# A minibinder against holo-[acyl-carrier-protein] synthase

The target was a Bacillales holo-[acyl-carrier-protein] synthase, the enzyme that attaches phosphopantetheine to acyl carrier protein. The site covered a face of its β-sheet and the neighboring loops and helices.

Target sequence: MIEGTGIDVIEIERVEKAGKRLAERVLTDMERQEFERLEGRRRWEYLAGRYCVKEAYAKANGTGIGTNVSFQDITTVRSENGRPYLTVRREARRLHVSISHTHDLACAQVIIES

Starting binder, 89 residues: QKDNTVTITKSDDSAESTYVDKDGNEYSSKVRLKLSKSERKQLAKAVKSGDEEKAEALKKKLTVTFKEKINGKLVTSTLRPDGKVEFKQ

The two are predicted to dock like this:
């Protein structure tokens, strides 16, 4: 049963302009390790995608970031075949995540299923 | 066993990906972003110049549609300009 969905979109250049301060606020330790290894455009695409996932989860859950769930509670991990999956602290429901970007926009969807 | 992922096609307003896991479950995602060509240029200009109010106003006009295929089941979600998500299964 699908209990919620959320979509978020952000401009990759806006993320790049916000820079490493945004990364410090948004990324978990695990995600930050990957961010640190990336350079150039790939780095900002990565951050933009992870930001979108976290906002999309908050929308799907029906809450905002900062009340019942923080950026640090939400981690996107890639499986060995490259497929992303989402883990959220204290979240037992099944989560589906999709992350995409075009040349200038990043977007993500989160689906919550019981 | 890194061969279970299919590389995606991208354009200015769409992207598509397909994944098959070790158990043979198929996952695909198609996304389309809809905003006029003129408004896409205005959005890019607003972001570059730091005009956050204009960038947000233009982004609110954006329609985003995800079409997901999860274990043979098609799921469609659309973010509309009013901020609501329409969901279809």
């Amino acid at each position: 049963m699908i209990e919620g969905t959320g979509i978020d979109v952000i401009e990759i250049e806006r993320v790049e302009k916000a820079g490493k301060r945004l990364a410090e606020r948004v990324l978990t330790d695990m995600e930050r390790q990957e961010f640190e290894r990336l350079e150039g455009r790939r780095r900002w695409e990565y951050l933009a995608g992870r930001y979108c996932v976290k906002e999309a989860y908050a929308k799907a859950n029906g809450t905002g970031i900062g009340t019942n769930v923080s950026f640090q509670d939400i981690t996107t991990v890639r499986s060995e075949n490259g497929r992303p999956y989402l883990t959220v602290r204290r979240e037992a429901r099944r989560l589906h995540v999709s992350i995409s970007h075009t040349h200038d926009l990043a977007c993500a969807q989160v689906i919550i299923e019981s | 066993q890194k061969d279970n992922t299919v590389t995606i096609t991208k354009s200015d307003d769409s992207a598509e990906s397909t994944y098959v896991d070790k158990d043979g479950n198929e996952y695909s995602s198609k996304v389309r972003l809809k905003l006029s060509k003129s408004e896409r240029k205005q959005l890019a200009k607003a972001v570059k110049s730091g005009d956050e109010e204009k960038a947000e106003a233009l982004k609110k006009k954006l329609t985003v549609t995800f079409k997901e295929k999860i274990n043979g089941k098609l799921v469609t979600s659309t973010l509309r300009p009013d901020g609501k998500v329409e969901f279809k299964q």

All structures and binding effects here came from prediction, and none was measured. Each round made substitutions in the template, the best binder so far.

## The sheet face and its rim

Round 1 put methionine in place of Glu68, threonine in place of Ser77 and glutamine in place of Leu79. Glu68 had hydrogen-bonded to the target's Ser98 and Gln109, Ser77 to Gln109, and Leu79 had touched Ile7. The set was expected to strengthen the complex and became the template. Met68 lay against the target's Val97, Ser98 and Gln109, Thr77 added packing to its hydrogen bond, and Gln79 still met Ile7. Covering this face without burying a charge may have helped.

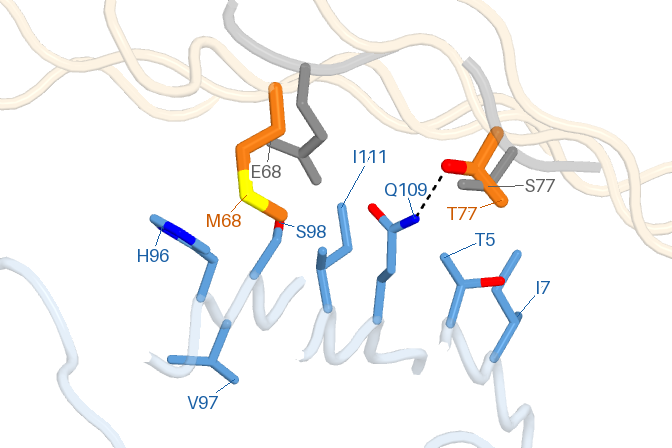
Met68 and Thr77 near the target's Ser98 and Gln109, with old side chains gray, new ones orange and target residues blue. Here and below, any dashes link polar atoms that lie close in one sampled model; only those that persist from model to model count as bonds in the text.

Round 2 tried proline in place of Asn4, arginine in place of Lys10 and alanine in place of Ser17. Asn4 had touched the target's Asn81, Lys10 its Glu45 and His101, and Ser17 nothing steadily. The model suggested about equal binding, so the template stayed. Arg10 gained a hydrogen bond to His101's backbone but lacked the Glu45 salt bridge, possibly an even trade.

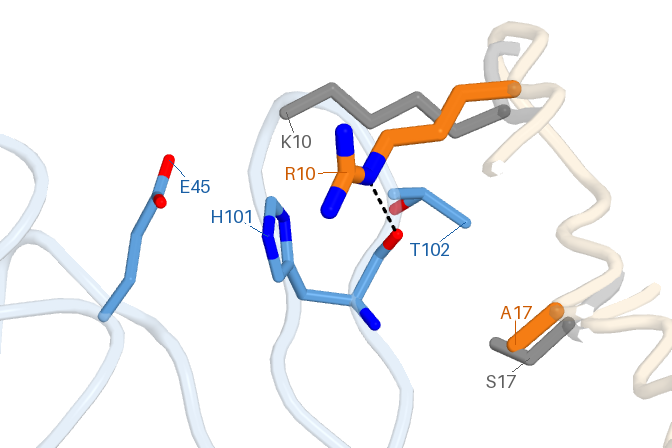
The Arg10 and Ala17 substitutions, with the target's Glu45, His101 and Thr102.

Round 3 introduced histidine in place of Asp3, which had no steady contact, tyrosine in place of Ala55, beside the target's Glu11, and tryptophan in place of Gln79, beside its Ile7. The predicted verdict was greatly reduced binding. Both large rings reached more target residues, but binder Lys59 lost its salt bridge to Glu11, suggesting that bulk disturbed the fit.

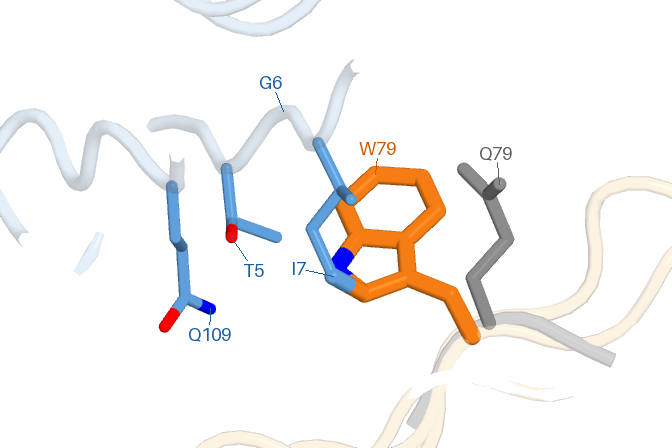
Trp79 with the target's Thr5, Gly6 and Ile7.

Round 4 combined serine in place of Thr5, arginine in place of Lys10 and isoleucine in place of Phe87. Thr5 had lacked steady contact, Lys10 had bonded to the target's Glu45 and His101, and Phe87 had touched Ile2. The complex was expected to be stronger, and all three were kept. Ile87 met the target's Ile2 and Thr5, while Arg10 lay along His101 and Thr102. Broader packing may have helped, though no substitution was isolated.

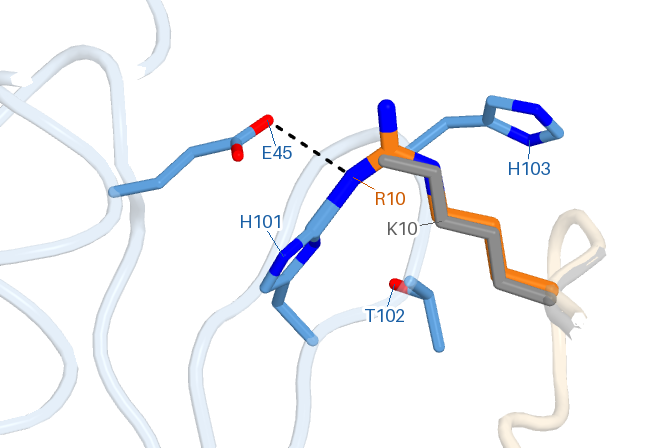
Arg10 with the target's Glu45, His101 and Thr102.

Round 5 placed histidine at Lys2, which had no steady contact, asparagine at Ala55, beside the target's Glu11, and glutamine at Met68, which covered its Ser98, Gln109 and Ile111. The modeled complex suggested looser binding. Gln68 kept only a hydrogen bond to Gln109 and Asn55 merely grazed the target, so lost packing was a plausible cause.

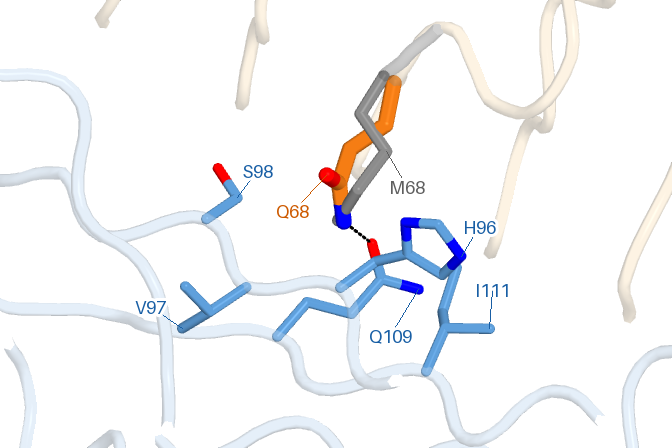
Gln68 with the target's Ser98, Gln109 and Ile111.

## The outer loops and nearby strands

Round 6 tested only lysine in place of Asp3, a loop residue without steady target contact. The predicted verdict was improved binding, and the substitution was kept. Lys3 made no steady contact either, so the contacts did not explain the gain, although a longer-range charge effect was possible.

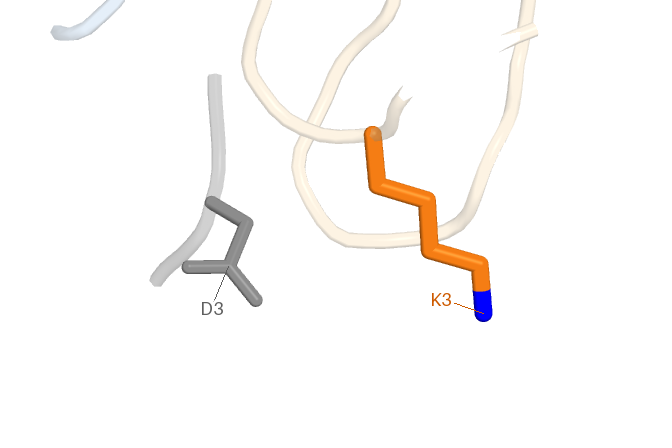
Lys3 in place of Asp3, with the old binder laid onto the new pose and no target residue close enough to draw.

Round 7 put arginine in place of Asn4, serine in place of Tyr19 and leucine in place of Gln79. Asn4 had brushed the target's Glu80 and Asn81, Tyr19 had covered Asn81 through Pro84, and Gln79 had touched Ile7. The set was expected to weaken the complex greatly. Arg4 and Leu79 still made contact, but Ser19 did not, and binder Val20 and Lys22 lost their bonds to the target's Asn81 and Glu80. The ring had probably anchored this loop.

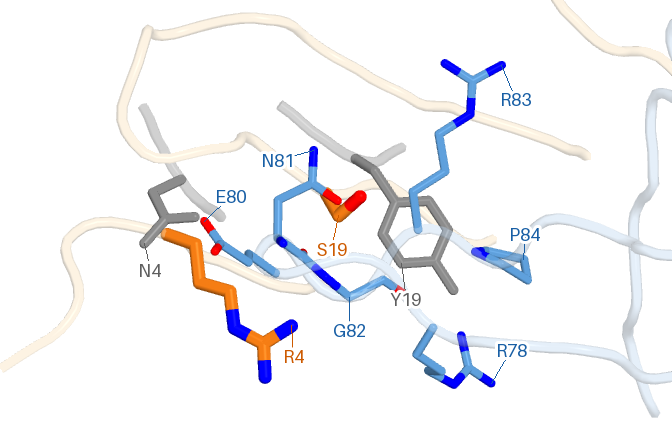
Ser19 and Arg4 with the target's Glu80 through Pro84.

Round 8 tried methionine in place of Lys22, salt-bridged to the target's Glu80, and alanine in place of Leu62, which grazed its Val9. Modeling suggested looser binding than the template's. Neither new residue held a contact, and the missing charge pair may have contributed.

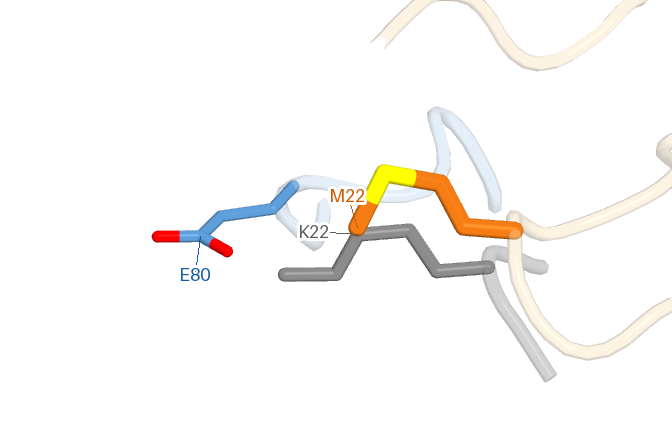
Met22 with the target's Glu80.

Round 9 used serine in place of Ala55, beside the target's Glu11, and methionine in place of Phe66, which spanned its Ile7, Ser98 and Cys107 through Gln109. The predicted verdict was reduced binding. Ser55 hydrogen-bonded to Glu11, while Met66 no longer reached Ser98. A flexible chain perhaps covered this patch less well than a ring.

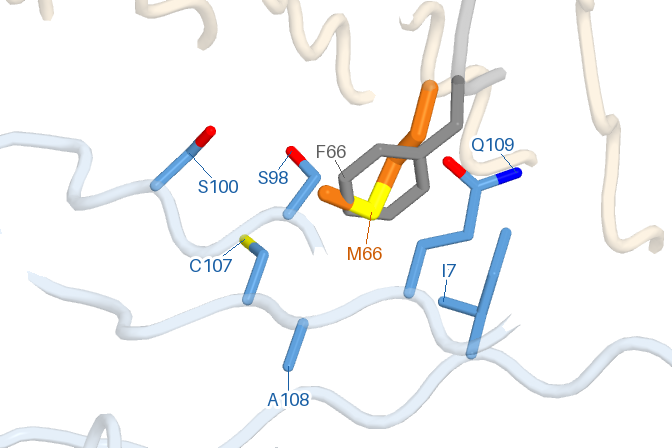
Met66 with the target's Ile7, Ser98 and Cys107 through Gln109.

## The helical flank and adjoining sheet

Round 10 tested arginine in place of Glu56, which paired with the target's Arg14 but sat near its like-charged Glu11. This was expected to leave the complex about unchanged, and was not kept. Arg56 only brushed Glu11. Losing an attraction and a repulsion together may have canceled out.

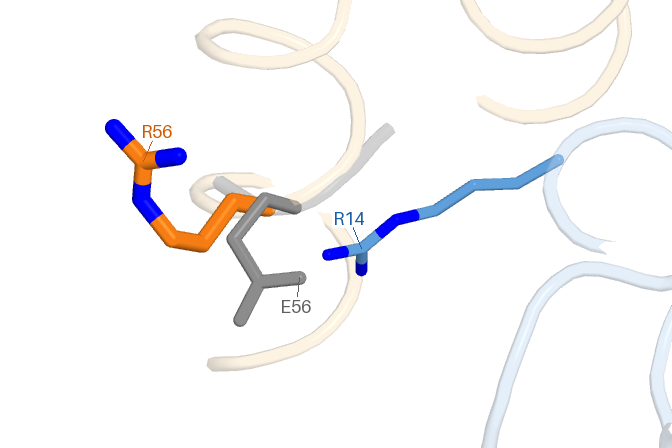
Arg56 with the target's Arg14.

Round 11 put isoleucine in place of both Val64, against the target's Ile7, and Val85, which skimmed its Thr5. The model suggested tighter binding, and the pair entered the template. Ile64 stayed on Ile7 and Ile85 settled against Thr5. The extra carbons probably filled space while preserving the β-branching that suits strands. Binder Arg10 also gained a salt bridge to the target's Glu45.

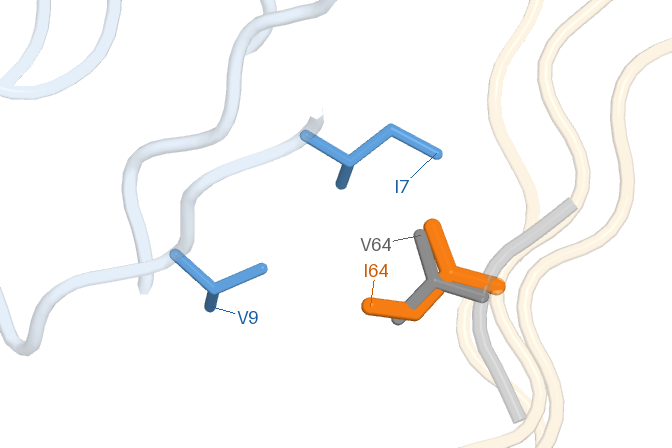
Ile64 with the target's Ile7 and Val9.

Round 12 combined threonine in place of Val6, arginine in place of Glu52 and leucine in place of Glu56. Val6 had brushed the target's Asn81, and both glutamates had paired with its Arg14. The predicted verdict was essentially unchanged binding, so the template stayed. Thr6 hydrogen-bonded to Asn81's backbone, while both salt bridges disappeared. They were perhaps worth little, or their loss was offset.

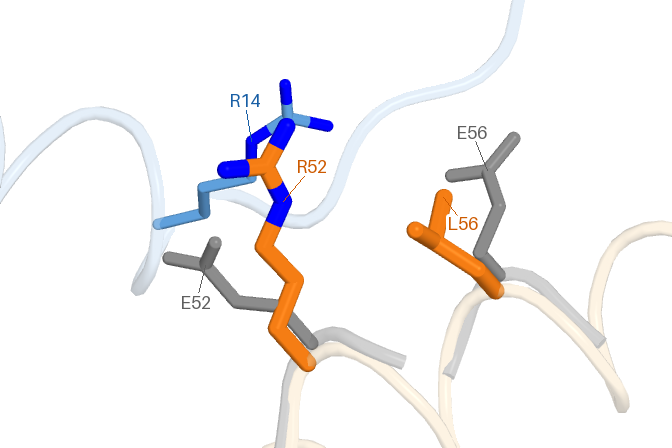
Arg52 and Leu56 with the target's Arg14.

Round 13 introduced aspartate in place of Arg10, isoleucine in place of Lys30 and leucine in place of Ile64. Arg10 had bonded to the target's Glu45, His101 and Thr102, Lys30 had lacked steady contact, and Ile64 had touched Ile7. A much weaker complex was expected. Asp10 lost all those bonds, and Leu64 shifted to the target's Val9. A short acid probably suited the Glu45 neighborhood poorly.

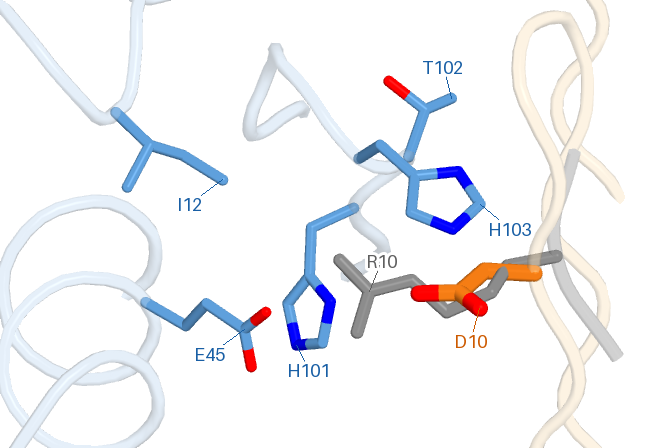
Asp10 with the target's Glu45, His101 and Thr102.

## The central patch and helix edge

Round 14 put glutamine in place of Tyr19, glycine in place of Phe66 and tyrosine in place of Met68. These had covered, respectively, the target's Asn81 through Pro84, the patch around Ile7 and Cys107, and Gln109 with Ile111. Modeling suggested far looser binding. The binder could not be placed reliably, leaving no new contacts to interpret. Removing two broadly packed rings was a likely cause.

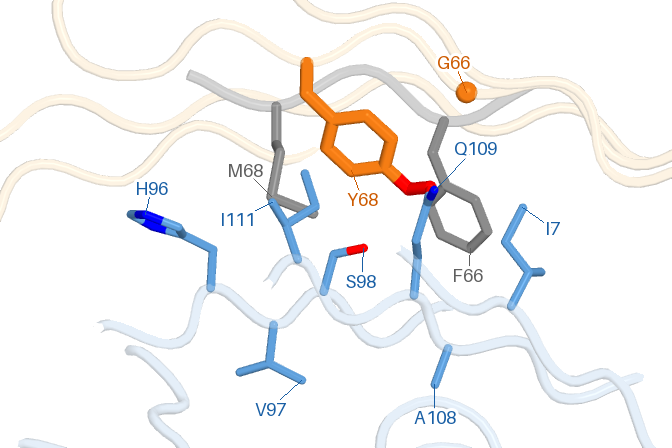
Tyr68 and Gly66 with the target's Ile7, Ser98, Gln109 and Ile111.

Round 15 tested tyrosine in place of Phe66, which spanned the target's Ile7, Ser98 and Cys107 through Gln109. The predicted verdict was about equal binding, and phenylalanine stayed. Tyr66 kept that packing and added hydrogen bonds to the target's Ser100 and Cys107 backbone, which perhaps only repaid the cost of burying its hydroxyl.

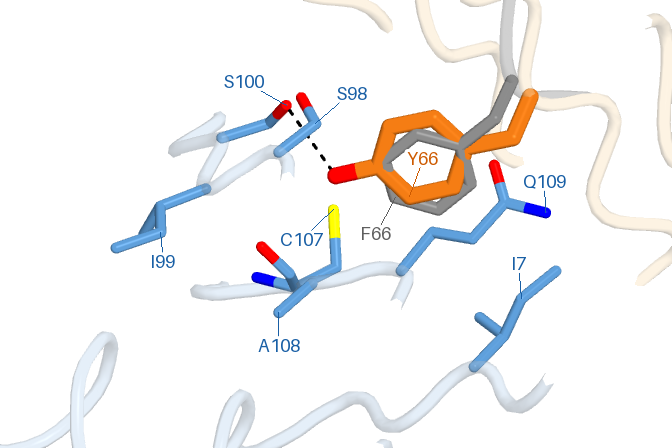
Tyr66 with the target's Ile7, Ser100 and Cys107.

Round 16 tried glutamate in place of Ala44, which grazed the target's Asp104, and asparagine in place of Lys59, which bonded to its Glu11 and Val9 backbone. The pair was expected to weaken the complex greatly. Glu44 brought like charge near Asp104, and Asn59 kept only a hydrogen bond to Glu11. Both plausibly worsened the match to this acidic edge.

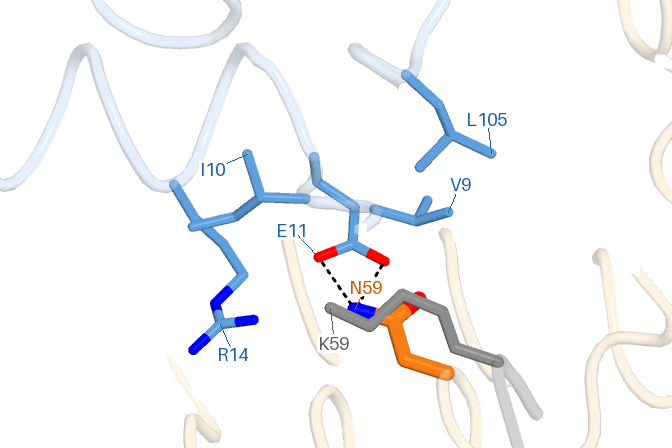
Asn59 with the target's Val9, Glu11 and Arg14.

## What the target wanted

The best design came from round 11 and carried Lys3, Ser5, Arg10, Ile64, Met68, Thr77, Gln79, Ile85 and Ile87. It was predicted to bind far better than the starting binder, with a confidently modeled interface.

Final binder: QKKNSVTITRSDDSAESTYVDKDGNEYSSKVRLKLSKSERKQLAKAVKSGDEEKAEALKKKLTITFKMKINGKLVTTTQRPDGKIEIKQ

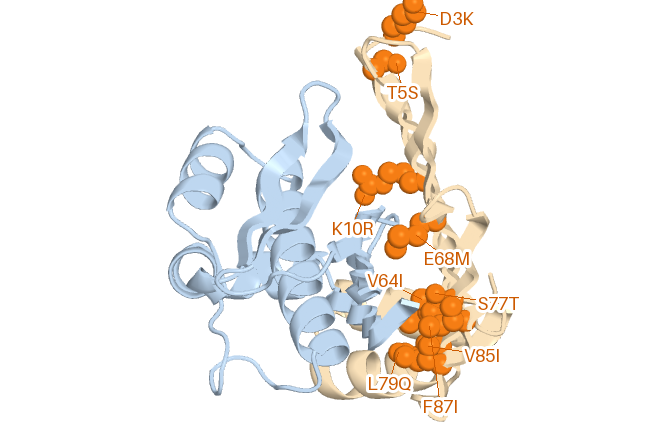
The final complex, with the target pale blue, the binder pale orange and side chains changed from the start as orange spheres.

Most substitutions came in groups, so individual preferences remained inferences. The predictions favored phenylalanine or tyrosine at binder position 66, methionine at 68 over the target's Gln109 and Ile111, and isoleucines at 64, 85 and 87 along its Ile2, Thr5 and Ile7. Around the rim, they favored binder Tyr19 over the target's Asn81 through Pro84, and long basic side chains at 10, 22 and 59, facing its Glu45, Glu80 and Glu11. Lysine was preferred to aspartate at binder position 3, while the salt bridges to the target's Arg14 appeared dispensable.

The predictions argued against losing the rings at binder positions 19 and 66, replacing Ala55, placing tryptophan at 79, or putting acids at 10 and 44. Extra hydrogen bonds alone did not reliably improve predicted binding.